# Reading the interface of a minibinder against an HNH endonuclease

Target, an HNH endonuclease: MTPKKKDRITSIKNSSKKKKLENPDLSGFFRLMLEELSTIRMSMTGKAIHFPTVCNVCHILPKRLYKSVATCRDNIVFLHESEHTVFDMYLDRMEFDKLETEFPFVWKYAVKKVLDMESRGMIKERGRLIIEIIDRYDRRKD

Starting binder, 65 residues: SEEEIRRELERLVEELREVLREMERTGEASEQALSAVRGVLERAETLPPSPAIVRQARIVLDTAR

Predicted starting complex, target first:
């Protein structure tokens, strides 16, 4: 019997900070996204991504506020680090006109995916962002 | 050979990247761009499986609808 192995496992299990930061479903999801990105090595804008990191894996609906779709591939866009920062800023401020102007294809994709996820009943949260996207873009109301 | 397969996959990636650059610049998918993406998808399906390339090509085609 080897107490050392049990002690190592217990030490790992007692790390509350690691447990908070390493959600198994989310961590595995990011690994899959990085595997995909390592093959194509490009952002959705066609910019090269030579060394993929989690900074290139961008949630359309933020994972903290929209947990029901946090591990949904349809809620992901690959962006270069410089693009991700700007995209998130416009999204956080709901500056849809700038998203339409500065990320025209990416934002067209993002809107289609949000509306598709919404129509399938996948999005459980009713935050301001999903409400504003539906109000602005859902043409079934016309 | 493995080398030839790797070169072809890299060529497919580059073709997709070029289409994405043009589509983001214009916000639109020309019929020429869509035909190129369909060609990439067809060629990717004759190679050892590359789900990432196939997914990226399908994303372009679905977004253009």
């Amino acid at each position: 019997m080897t107490p050392k192995k049990k002690d190592r496992i217990t030490s790992i299990k007692n790390s509350s900070k690691k447990k908070k930061l390493e959600n198994p479903d989310l961590s595995g999801f990011f690994r899959l996204m990085l595997e995909e990105l390592s093959t194509i090595r490009m952002s959705m804008t066609g910019k090269a991504i030579h060394f993929p990191t989690v900074c290139n894996v961008c949630h359309i609906l933020p994972k903290r506020l929209y947990k029901s779709v946090a591990t949904c591939r349809d809620n992901i866009v690959f962006l270069h680090e410089s693009e991700h920062t700007v995209f998130d800023m416009y999204l956080d401020r709901m500056e849809f006109d700038k998203l339409e102007t500065e990320f025209p294809f990416v934002w067209k994709y993002a809107v289609k995916k949000v509306l598709d996820m919404e129509s399938r009943g996948m999005i459980k949260e009713r935050g301001r962002l999903i409400i504003e996207i539906i109000d602005r873009y859902d043409r079934r109301k016309d | 050979s493995e080398e030839e397969i790797r070169r072809e996959l890299e060529r497919l990636v580059e073709e997709l990247r070029e289409v994405l650059r043009e589509m983001e610049r214009t916000g639109e998918a020309s019929e020429q761009a869509l035909s190129a993406v369909r060609g990439v998808l067809e060629r990717a399906e004759t190679l050892p499986p590359s789900p990432a390339i196939v997914r990226q090509a399908r994303i372009v085609l679905d977004t253009a609808r």

The site on the target combined a loop, running from M42 to A48, with neighboring helices. One helix supplied E36, T39 and I40, and another supplied P104, F105, K108, Y109 and K112. The binder's helix 1 lay along the loop and reached F105, while its helix 3 stretched from target E36 to K112.

All structures here were computed, and every binding outcome is a prediction drawn from them rather than a measurement. Each mutation was made in the binder and compared with the running best, initially the starting design.

## 1. R17G

Binder R17, in helix 1, rested against target M42 and A48. R17G versus the running best was a predicted tie, so arginine stayed.

Glycine only grazed target M42 and G46, while binder L20 gained contact with G46. The arginine's packing appeared dispensable in this design.

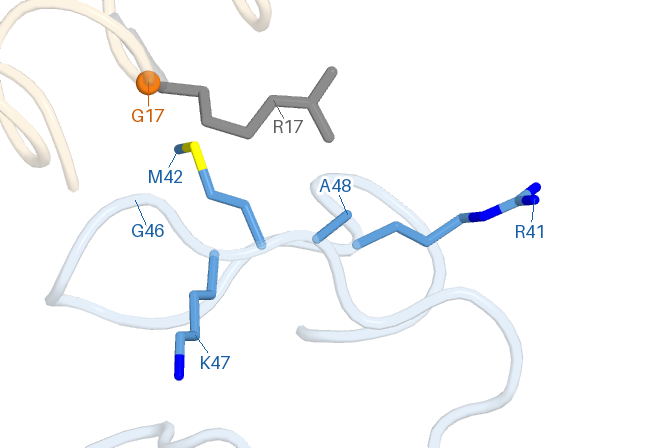
Close-up of R17G near target M42, G46 and A48, with the old side chain in gray, the new one in orange and target residues in blue. The close-ups each come from a single predicted structure, whose polar contacts are dashed; some don't hold up in repeat predictions, and the text doesn't count them.

## 2. L20V

Binder L20, in helix 1, sat among target M42, M44 and F105. Given L20V, the model expected essentially unaltered binding, and leucine was retained.

Valine kept M42 and F105 and exchanged M44 for T45 and G46. This greasy patch apparently accepted either aliphatic side chain.

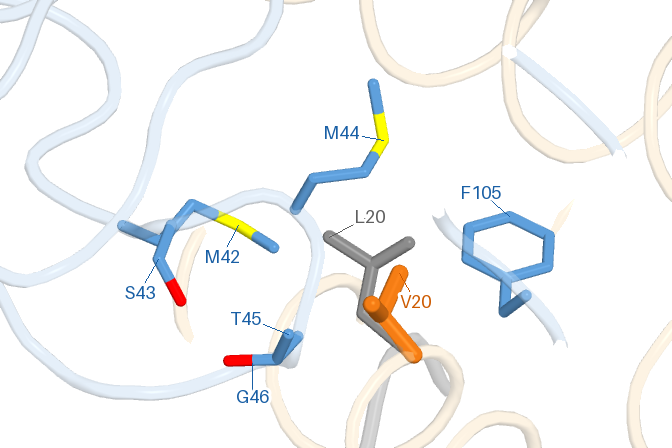
L20V with target M42, M44, T45, G46 and F105.

## 3. E24Y

Binder E24, in helix 1, touched target T45, F103, P104 and F105 and hydrogen-bonded to the backbone of F105 and V106. Introducing E24Y brought no real shift in predicted binding, and it was set aside.

Tyrosine gave up those hydrogen bonds but lay along the target loop from M42 to G46, still touching F105. Broader packing may have offset the polar loss.

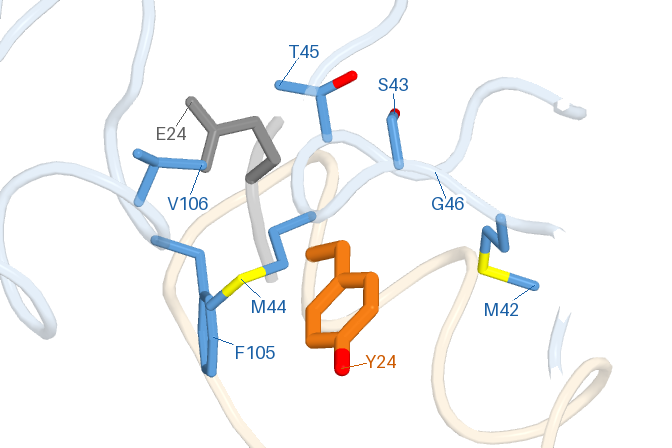
E24Y beside target M42 through G46, F105 and V106.

## 4. M23Y

Binder M23, in helix 1, touched only target F105. Predicted binding under M23Y was improved, and this mutant became the running best.

Tyrosine covered both target P104 and F105, and binder I59 also gained contact with F105. Aromatic rings pack well against proline and phenylalanine, which probably explained the gain.

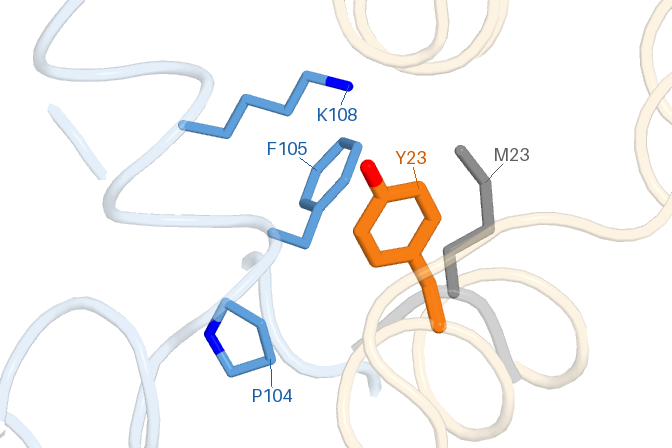
M23Y with target P104, F105 and K108.

## 5. I59L

Binder I59, in helix 3, nestled against target F105 and Y109. I59L left an about equally good binder in the model, so isoleucine stayed.

Leucine kept both aromatic partners and added target M44. Moving the branch point of a same-sized hydrocarbon seemed to matter little.

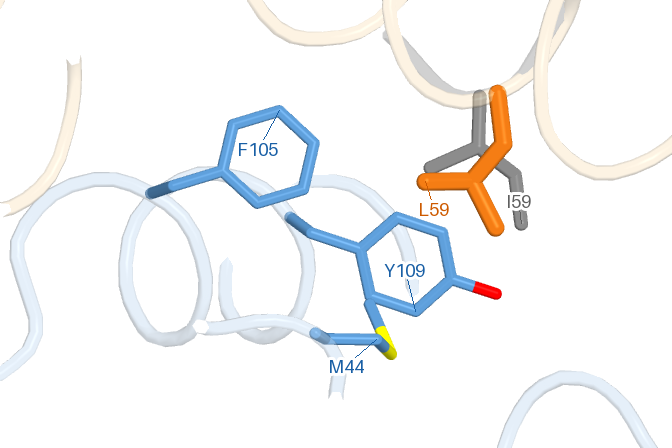
I59L with target M44, F105 and Y109.

## 6. I59F

The same isoleucine, against target F105 and Y109, was next replaced by phenylalanine. Within the binder, I59F sharply decreased predicted affinity and was rejected.

The ring touched target M44 and Y109 but not F105. Binder L20 lost target M44, and binder T63 lost a backbone hydrogen bond to target K108. A space that accommodated isoleucine or leucine was probably too tight for a rigid ring.

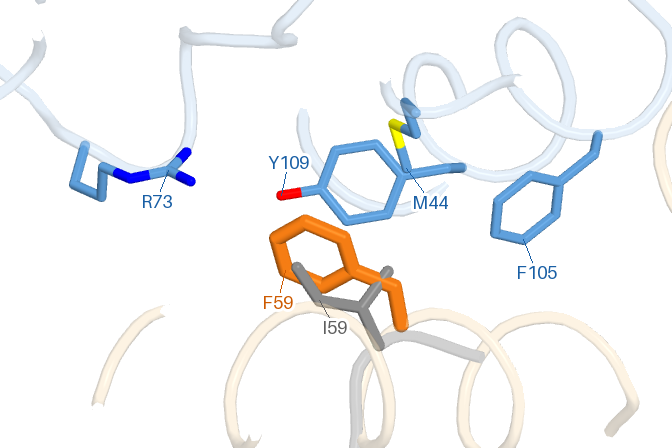
I59F with target M44, R73, F105 and Y109.

## 7. D62W

Binder D62, near the end of helix 3, shared a backbone hydrogen bond with target K112. In D62W versus the running best, the predicted advantage went to the running best by a wide margin.

The mutant could not be placed reliably on the target, so no contacts explained the loss. Tryptophan's bulk, or the removal of an acid near target lysines, might have been responsible.

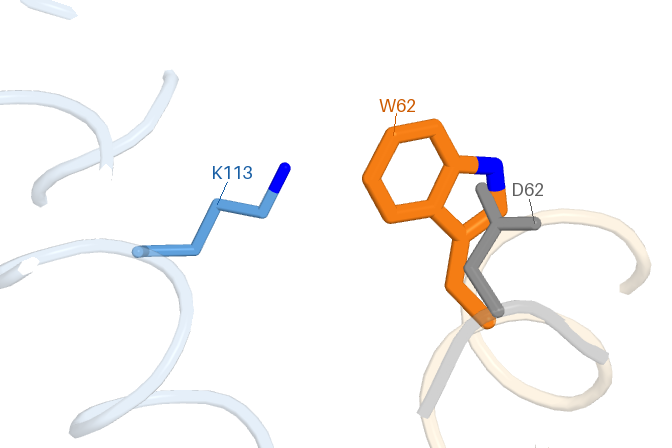
D62W laid onto the earlier design's pose, with target K113.

## 8. E24I

Binder E24 still touched target T45 and F103 through F105, with hydrogen bonds to the backbone of F105 and V106. Given E24I, the model expected much the same binding, and glutamate remained.

Isoleucine touched only target T45, which binder L20 now also reached. As with tyrosine, a sizable side chain apparently could stand in without glutamate's hydrogen bonds.

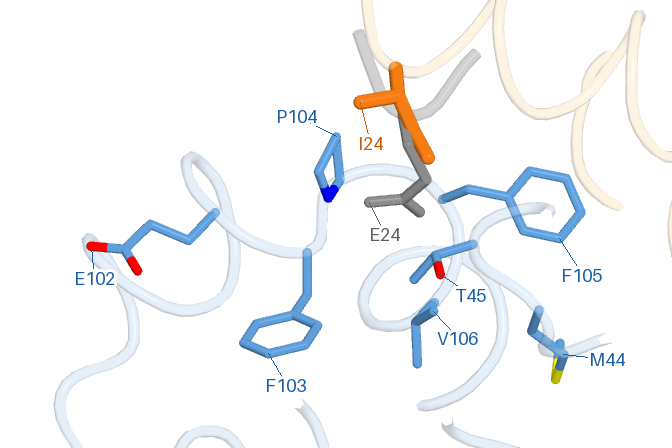
E24I with target T45 and F103 through V106.

## 9. Y23H

Binder Y23 spanned target P104 and F105. Introducing Y23H produced a decline in predicted binding, so tyrosine stayed.

Histidine kept F105 but missed P104, and binder I59 also lost F105. The smaller, more polar ring probably covered this surface less well.

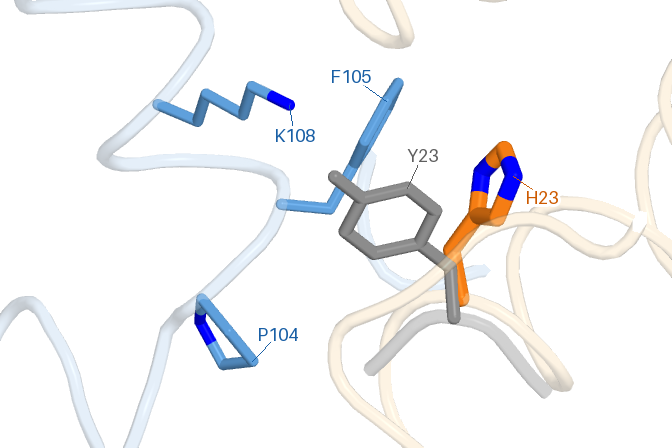
Y23H with target P104, F105 and K108.

## 10. E24A

Binder E24, with its packing on target T45 and F103 through F105 and its hydrogen bonds to the backbone, was now shortened to alanine. Predicted binding under E24A was impaired, and the mutant was dropped.

Alanine touched only target T45, and binder I59 lost target F105. Isoleucine had tied with the same lone partner, so the missing hydrogen bonds could not be the whole explanation. Position 24 seemed to need more volume than a methyl group.

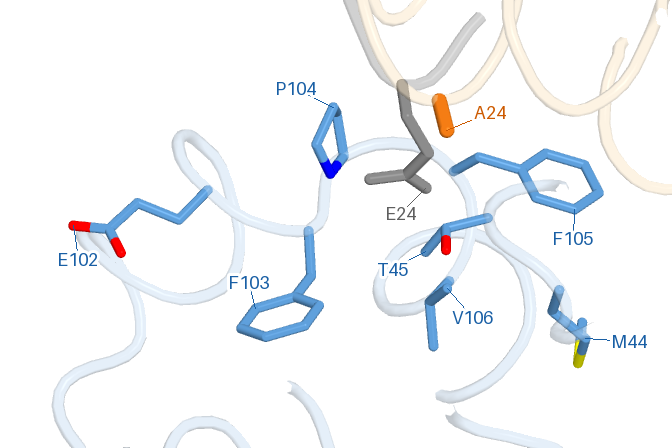
E24A with target T45 and F103 through V106.

## 11. E15Q

Binder E15, in helix 1, had no lasting contact with the target. E15Q left a stronger predicted binder, which became the running best, now carrying Y23 and Q15.

Glutamine made no lasting contact either. Elsewhere, binder A52 and Q56 gained target E36 and I40, respectively, and binder R65 gained a backbone hydrogen bond to target K108, while some other contacts disappeared. Removing a charge may have acted indirectly, but the contacts gave no clear cause.

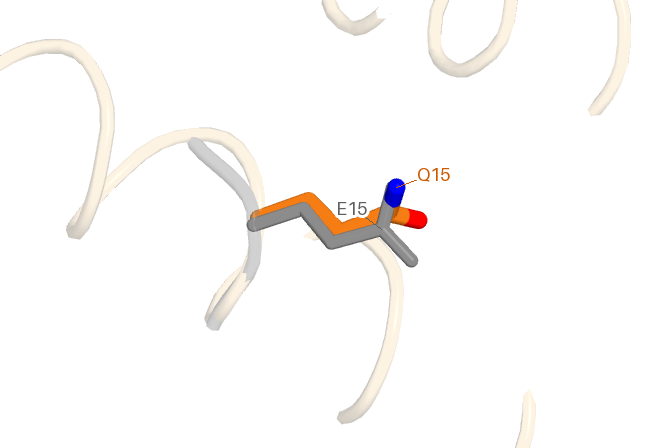
E15Q, with no target residue close enough to be drawn.

## 12. T63A

Binder T63, in helix 3, fitted against target F105, K108 and Y109, with a backbone hydrogen bond to K108. The T63A change greatly decreased predicted affinity and was discarded.

Alanine preserved the hydrogen bond and still touched F105 and Y109, but no longer packed against K108. Binder Y23 lost target P104, and binder I59 lost F105. A new salt bridge from binder D62 to target K113 did not compensate. Threonine's branched shape probably helped seat this whole region.

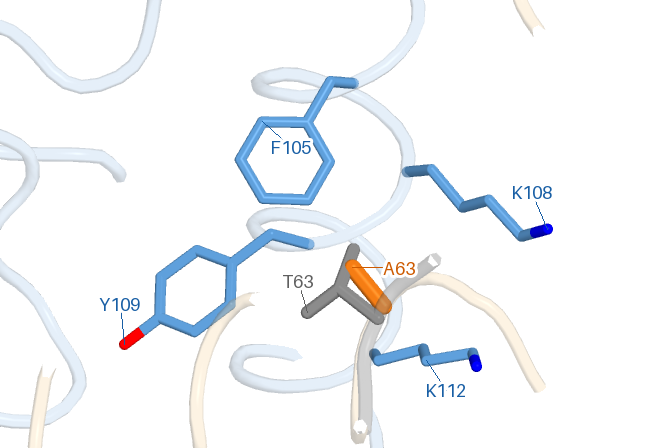
T63A with target F105, K108, Y109 and K112.

## 13. R17E

In the running best, binder R17 touched target M42 and A48 and hydrogen-bonded to the backbone of G46. R17E versus the running best gave a large predicted advantage to the running best.

Glutamate kept only M42. Binder R21 lost target G46, and binder E24 lost target P104 and its hydrogen bond to F105. Glycine had been tolerated, albeit in the starting design, so the added acid was a likelier culprit than the missing arginine. A carboxylate would sit poorly beside the loop's backbone carbonyls.

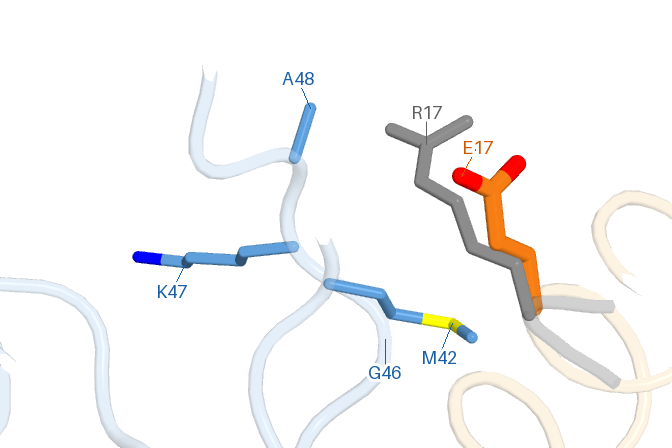
R17E with target M42, G46, K47 and A48.

## 14. E10K

Binder E10, in helix 1, had no persistent target partner. Given E10K, the model expected about the same binding, so glutamate stayed.

Lysine found no partner either, and the other contacts were unchanged. Removing an acid outside the interface was therefore no general recipe for improvement.

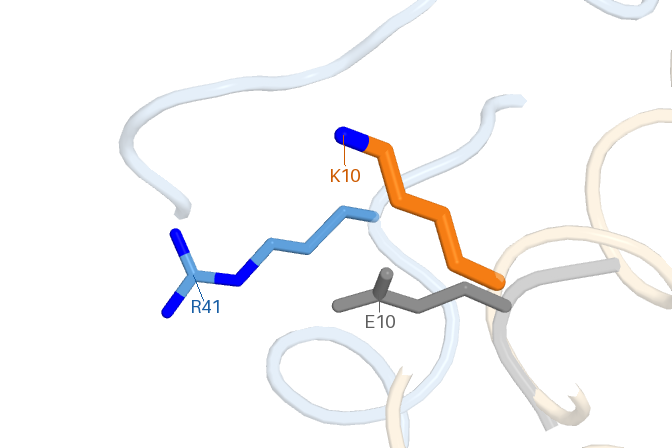
E10K with target R41.

## 15. T63V

Binder T63 lay against target F105, K108 and Y109 and shared a backbone hydrogen bond with K108. Introducing T63V brought no appreciable shift in predicted binding, and threonine was kept.

Valine preserved all these contacts, although binder D62 and R65 lost their backbone hydrogen bonds to the target. Valine resembles threonine in shape but lacks the hydroxyl. Taken with the alanine result, this suggested that shape mattered more than polarity.

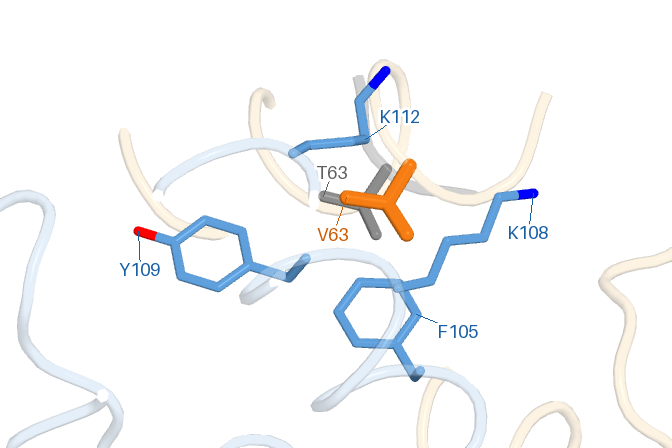
T63V with target F105, K108, Y109 and K112.

## 16. Y23M

Binder Y23, lying on target P104 and F105, was returned to methionine with Q15 in place. Predicted binding under Y23M was impaired, so tyrosine remained.

Methionine reached only F105, and binder I59 lost F105 again. The reversal supported the inference that tyrosine's wider coverage helped, with or without Q15.

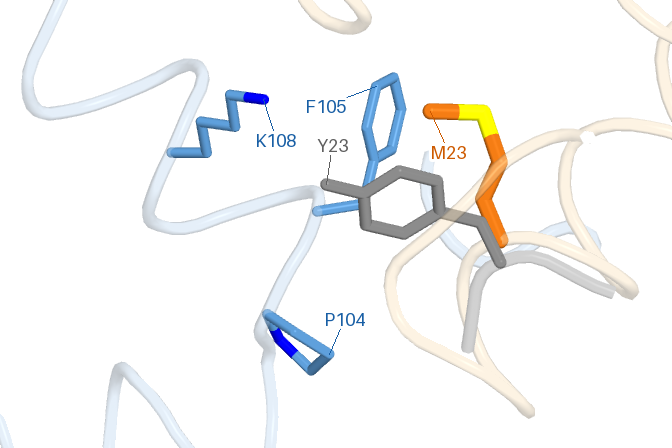
Y23M with target P104, F105 and K108.

## What the predictions favor

The overall best design carried M23Y and E15Q. Its modelled interface was confident, and its predicted binding was far better than that of the start.

Final binder: SEEEIRRELERLVEQLREVLREYERTGEASEQALSAVRGVLERAETLPPSPAIVRQARIVLDTAR

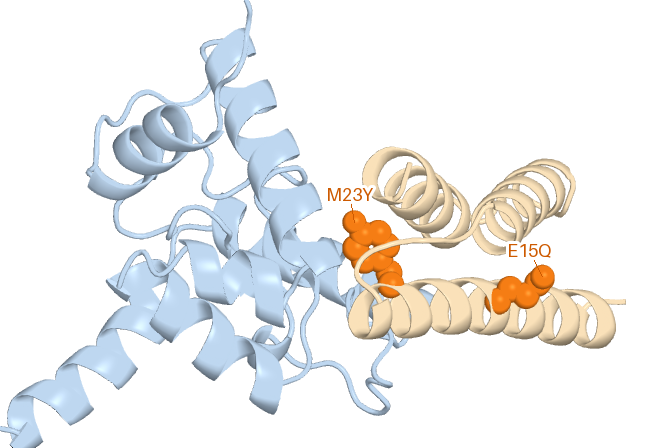
The whole final complex, with the target in pale blue, the binder in pale orange and the side chains that differ from the start as orange spheres.

The predictions favored close packing around target F105, supplied by binder positions 20, 23, 59 and 63. Position 23 did best with tyrosine, which also reached target P104. Position 20 accepted leucine or valine, position 59 isoleucine or leucine, and position 63 the branched shape of threonine or valine. Position 24 seemed to need some bulk, whether polar or not. Away from the interface, glutamine was favored at 15 for unclear reasons. The contacts of binder A52, R55 and Q56 around target E36, T39 and I40 went untested.

The predictions argued most strongly against an acid at 17, phenylalanine at 59, tryptophan at 62 and alanine at 63, and also against alanine at 24 and histidine or methionine at 23. In the models, this target preferred side chains that filled the space around F105 and Y109 without crowding it.